The target is a GFA family protein from Mesorhizobium.

Target sequence: MAHDPIDTLGKATRHNMLVKAECSCGNVRYCRSADLMMVYGGGVDPLKLKFDCSRCKPTVKITLIEVHPEHLPKRLMIHKPMKIDGKIHWHTERFRG

Starting minibinder: LKSISEASPKEIVNAFKKEPYYEGIKDYIKEAQGKSDKEFKREILIVYRILRKLGYFSKPFNN

Folding the sequences together gives this model.
């Protein structure tokens, strides 16, 4: 049995996945694949995204997370990029599913 | 407004092209268009419904 690898934001969005970015400094951020797709493009590989960290710039580990209500933190915050005047700005909101 | 179930694949693509976020999804749409029209429509509807729920459409199709 074969299935397509989830190697684009479009595919990750179709599977309603979160993108988890872990900085080597311990900072962890979660993003919806759909929100990232709107800014970076649906053809982009989510594992090749570059997230800036103001403290430690050099290393961010990226993983794809399936949404399982039983296994998610109850107070999960989502980081959402928005393109304003050609620049990407980040906003935080409560994840509601 | 036309129901999404009544829309042709071309009409669905045109609806996405009218939204300001189209640049973000055009590569995905091009990849999906490489499939049969039925398979393309099925796949794009999944993404459409997710984006609709998240509020990314200004004038959505009727469900």
């Amino acid at each position: 049995m074969a299935h397509d690898p989830i190697d684009t934001l479009g595919k990750a969005t179709r599977h309603n996945m979160l993108v988890k970015a872990e900085c080597s400094c311990g900072n962890v951020r979660y993003c919806r694949s759909a929100d990232l797709m709107m800014v970076y493009g649906g053809g982009v590989d989510p594992l090749k995204l570059k997230f800036d960290c103001s403290r430690c710039k050099p290393t961010v580990k990226i993983t794809l997370i399936e949404v399982h209500p039983e296994h998610l933190p109850k107070r999960l915050m989502i980081h959402k990029p928005m393109k304003i005047d050609g620049k990407i700005h980040w906003h935080t909101e409560r994840f509601r599913g | 407004l036309k129901s999404i179930s009544e829309a042709s694949p071309k009409e669905i693509v045109n609806a996405f092209k009218k939204e300001p976020y189209y640049e973000g999804i055009k590569d995905y749409i091009k990849e999906a268009q490489g499939k049969s029209d039925k398979e393309f429509k099925r796949e794009i509807l999944i993404v459409y419904r997710i984006l609709r729920k998240l509020g990314y459409f200004s004038k959505p199709f009727n469900n």

Every structure and binding outcome here comes from prediction rather than measurement.

Q: Binder E43 forms a salt bridge with target R14, while binder Y56 hydrogen-bonds to target D35 and rests on M38. How does E43Q with Y56E fare against the starting design, our first parent?

A: It is predicted to fare far worse, with no reliable bound arrangement. Losing the bridge and placing an acid near target D35 may both contribute.

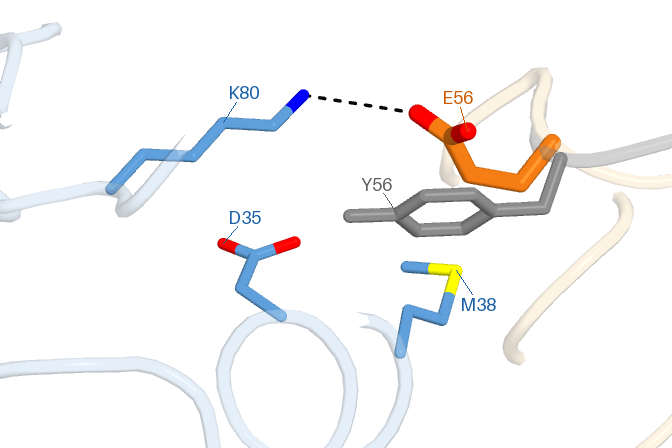
Y56E near target D35, M38 and K80, with the old side chain gray, the new one orange and target residues blue. Dashes in these pictures mark polar contacts in a single prediction; only those that persist from model to model count as bonds in the text.

Q: Binder E23 has no stable target contact, and Y28 lies against target G10. Are E23D and Y28V likely to reinforce the interaction?

A: Yes, it is predicted to strengthen, and this mutant becomes the parent. V28 only grazes the target and binder I25 leaves target M37, but binder D27 now meets target G42 and G43, hydrogen-bonding to the latter's backbone. The smaller valine may let the helix settle against this glycine loop.

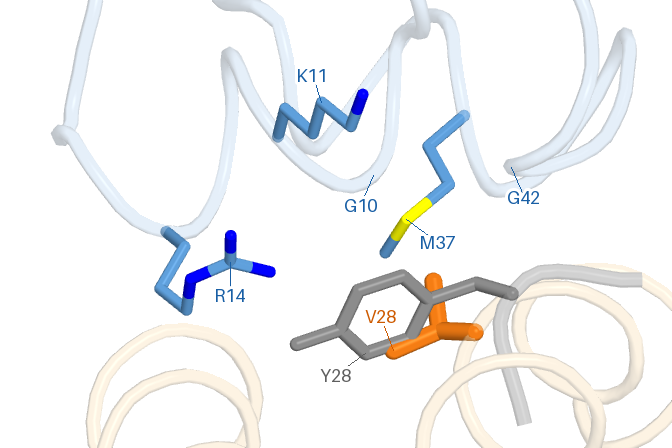
Y28V near target G10, M37 and G42.

Q: Binder Y56 touches target D35 and M38 and hydrogen-bonds to the aspartate. Is Y56F deleterious?

A: No, it is predicted to be advantageous and is carried forward. F56 keeps only the M38 contact, suggesting that the ring matters more than the hydroxyl in this parent.

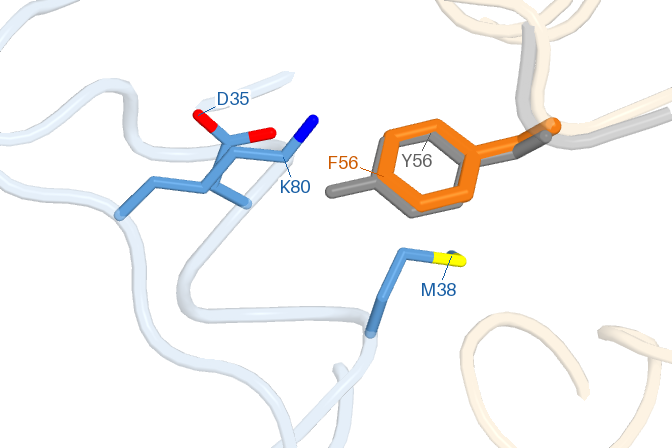
Y56F near target D35, M38 and K80.

Q: Binder E43 and V47 both lean on target R14. Following E43Q and V47W, how does binding compare?

A: It is predicted to be far worse, so the parent stays. No dependable complex emerges. Tryptophan may be too bulky here, though the lost negative charge could also be responsible.

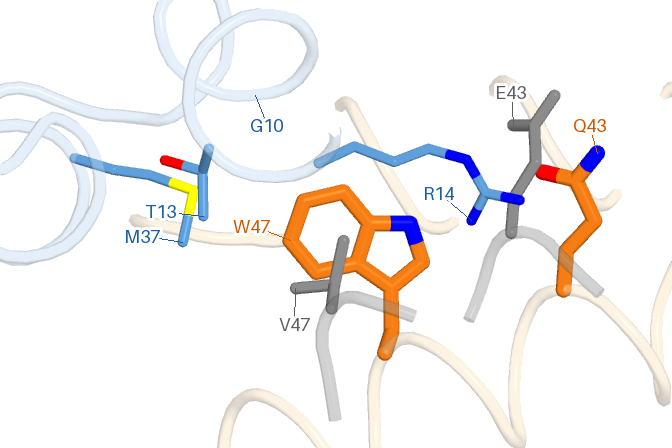
V47W and E43Q near target T13, R14 and M37.

Q: Binder I25 touches target M38, and E43 touches target R14. Do I25L and E43W disrupt association?

A: Yes, severely in the prediction, and both are dropped. L25 still meets M38, while W43 reaches target K11 as well as R14. The contacts give no clear explanation, although an acid may suit these basic neighbours better.

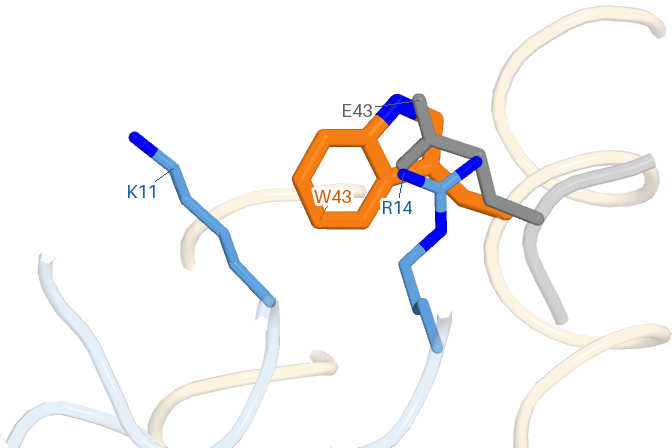
E43W near target K11 and R14.

Q: Binder F56 rests on target M38. Is F56I a gain or a loss?

A: It is a predicted loss, so F56 stays. Isoleucine still reaches M38, but a branched side chain probably covers methionine less well than an aromatic face.

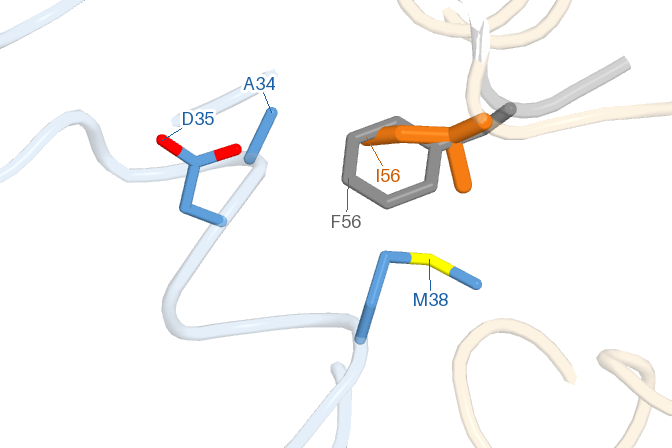
F56I near target A34, D35 and M38.

Q: Binder loop residues Y21 and F56 both touch target M38. How does Y21N with F56Y fare?

A: It is predicted to fare better and becomes the parent. N21 keeps the M38 contact, and Y56 regains its hydrogen bond to target D35. Binder D27 adds a bond to the backbone of target G42, and V28 settles on target M37. Since tyrosine earlier lost to phenylalanine, Y21N or the combination may supply the benefit.

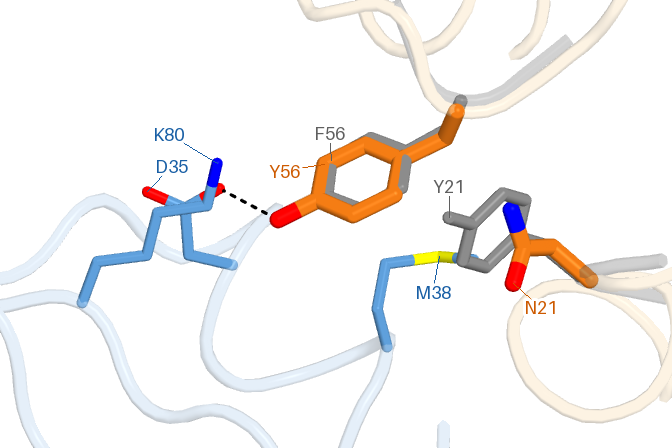
F56Y and Y21N near target D35, M38 and K80.

Q: Binder D27 hydrogen-bonds to the backbone of target G42 and G43, and I50 lies against target T13, R14 and N16. Are D27L and I50A likely to reinforce binding?

A: No, they are predicted to undermine it greatly, and the parent stands. L27 touches G43 without either bond, A50 loses steady contact, and binder V28 leaves target M37. Both polar and nonpolar losses plausibly contribute.

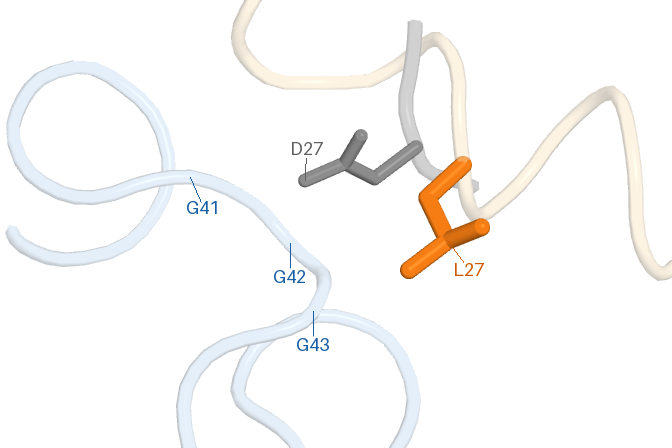
D27L near target G41, G42 and G43.

Q: Binder E31 has no lasting target contact, whereas I50 meets target T13, R14 and N16. Is E31F with I50V deleterious?

A: Yes, predicted binding weakens, and neither is kept. V50 retains only T13, and binder D27 loses target G43, although E43 gains a salt bridge to target R14. Valine may be too short, but its effect cannot be separated from that of E31F.

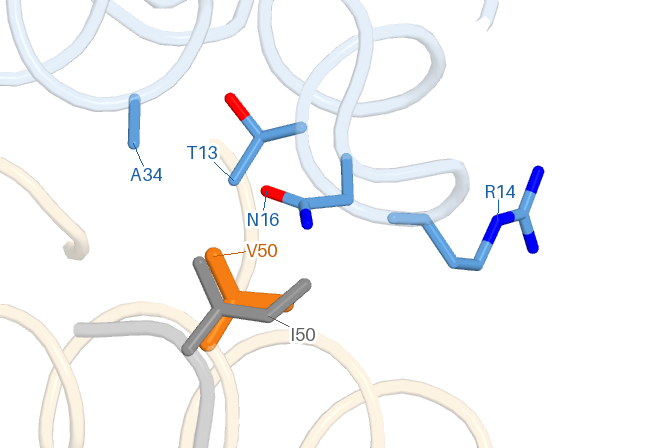
I50V near target T13, R14 and N16.

Q: Binder E43 and V47 sit a helical turn apart against target R14. Following E43D and V47R, how does the mutant compare?

A: It is predicted to bind far worse and is discarded. D43 loses contact, R47 meets target M37 instead, and binder D27 loses its bonds to the glycine loop. A shortened acid and a new positive charge probably both suit R14 poorly.

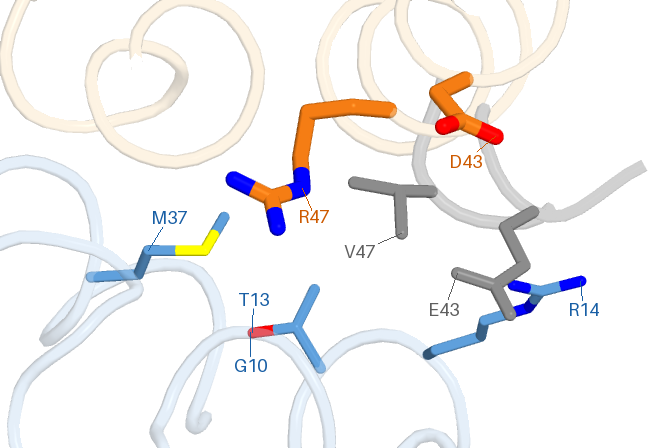
V47R and E43D near target T13, R14 and M37.

Q: Binder K38, in the third helix, makes no steady contact with the target. Does K38E disrupt association?

A: No, predicted association is essentially unaffected, and the parent remains. Glutamate makes no contact either, which probably explains why the charge reversal is tolerated.

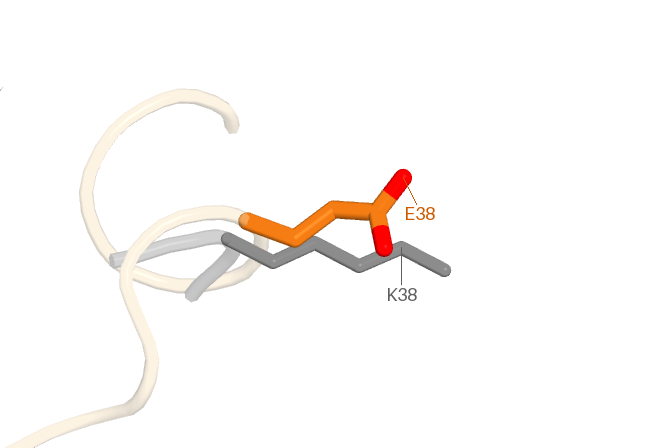
K38E, with no target residue close enough to draw.

Q: Binder K53 also lacks a stable partner on the target. Is K53R a gain or a loss?

A: The prediction suggests a wash, so K53 stays. Arginine hydrogen-bonds to the backbone of target G97, but a bond to a possibly mobile chain end may be worth little.

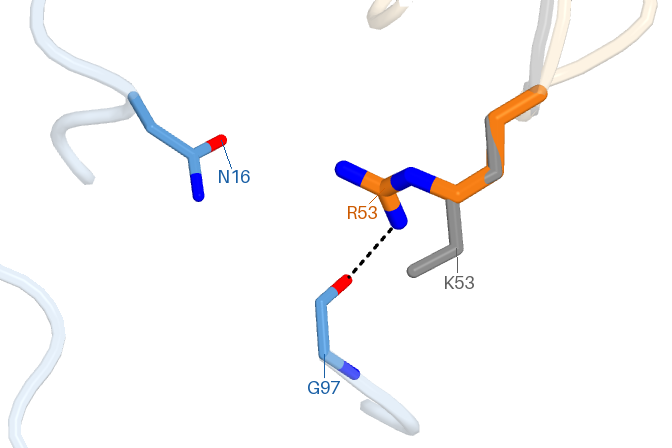
K53R near target N16 and G97.

Q: Binder E43 contacts target R14, and L54 contacts target R32. How does E43N with L54I fare?

A: It fares far worse in the prediction and is set aside. Both contacts persist, but binder G24 replaces D27 in bonding to target G42, and V28 shifts from target M37 to G10. Lost charge or altered branching may reseat the binder unfavorably.

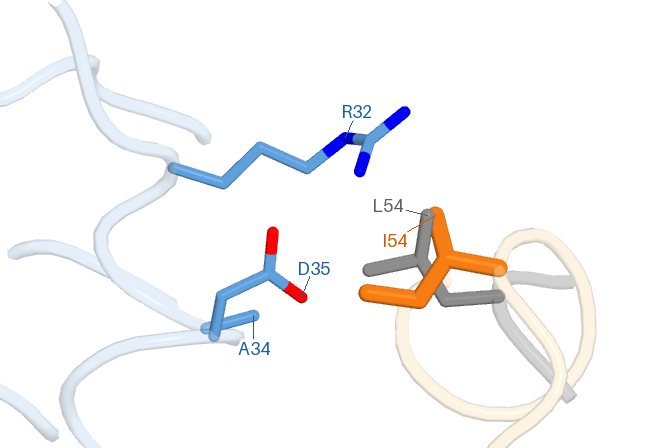
L54I near target R32, A34 and D35.

Q: Binder N14, in the first helix, has no regular target contact. Is N14D likely to reinforce the interaction?

A: No, predicted binding is left about as it is, and so is the parent. D14 stays out of the interface. Binder E43 gains a salt bridge to target R14, without evident benefit.

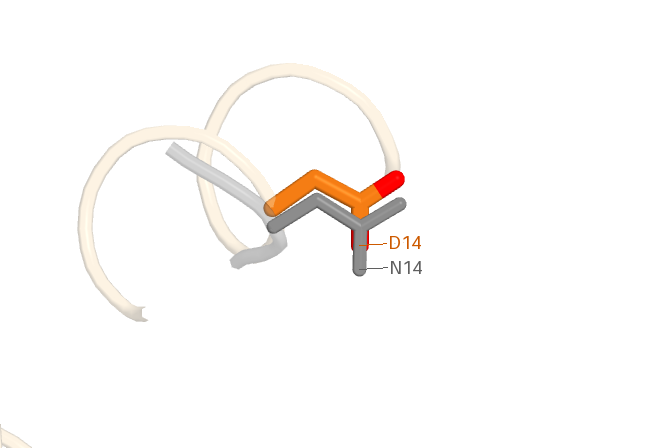
N14D, with no target residue close enough to draw.

Q: Binder E31 sits in the second helix without steadily touching the target. Is E31G deleterious?

A: Yes, it is predicted to be strongly deleterious, and E31 stays. Glycine makes no contact, and binder K35 moves away from the like charge of target R14, so the contacts do not explain the loss. Glycine may loosen the helix carrying D27 and V28, or the acid may help at a distance.

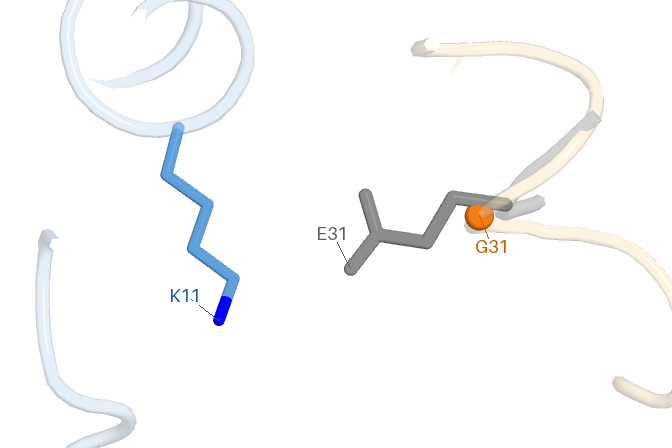
E31G near target K11.

Q: Binder I50 lies against target T13, R14 and N16, and L51 against target A34, M37 and M38. Following I50S and L51M, how does binding compare?

A: It is predicted to be worse, and the parent is retained. S50 only brushes T13 and N16, M51 loses A34, and binder D27 loses its bond to target G42. The pair probably fills this surface less snugly.

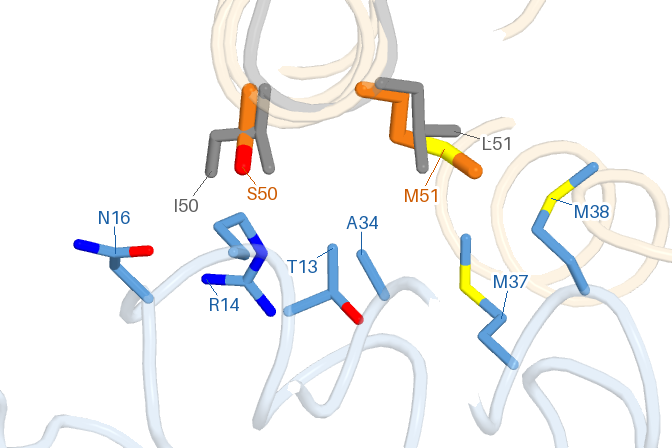
L51M and I50S near target T13, R14, N16, A34, M37 and M38.

Q: Binder E43 meets target R14, while L51 covers target A34, M37 and M38. Do E43I and L51S disrupt association?

A: Yes, the predicted disruption is large, and neither is adopted. The binder has no convincing placement. Serine probably leaves the methionines poorly covered, while isoleucine removes the charge facing R14.

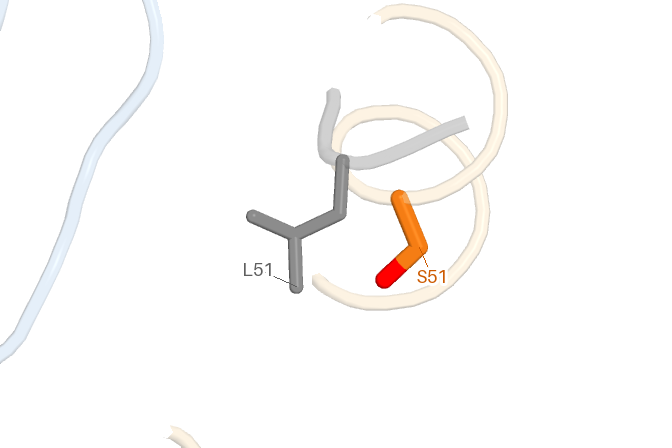
L51S, with the old binder laid onto the new pose and no target residue close enough to draw.

The best design carries Y21N, E23D and Y28V and is predicted to bind far better than the start, with a confidently modelled interface.

Final sequence: LKSISEASPKEIVNAFKKEPNYDGIKDVIKEAQGKSDKEFKREILIVYRILRKLGYFSKPFNN

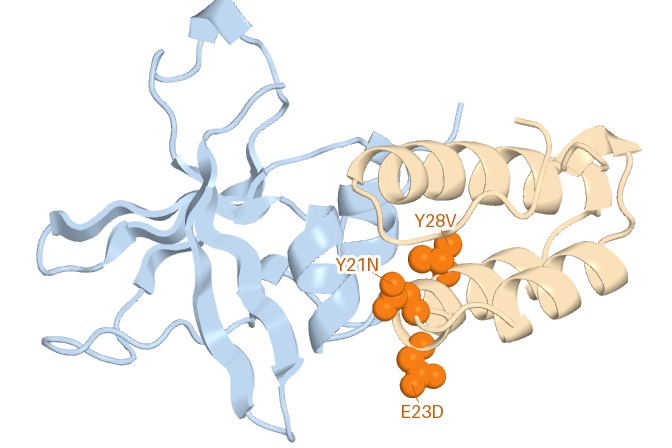
The final complex, with the target pale blue, the binder pale orange and side chains that differ from the start as orange spheres.

The predictions favor a binder whose third helix offers a fitted aliphatic face: I46 and V47 against target R14, I50 across target T13, R14 and N16, L51 over target A34, M37 and M38, and L54 against target R32. They also favor glutamate at binder position 43, beside R14. Every mutant replacing it fares far worse, although each carries a second mutation.

Around that face, they favor an aromatic residue at binder position 56 over target M38, best seen as Y56 together with N21. In the second helix, the preferred arrangement has D27 bonding to the backbone of target G42 and G43, a compact V28 against target M37, and E31 retained. They argue against glycine at 31 and isoleucine at 56. Less certainly, because the evidence comes from paired mutations, they also disfavor bulk or positive charge at 47, small side chains at 50 and 51, and an acid at 56.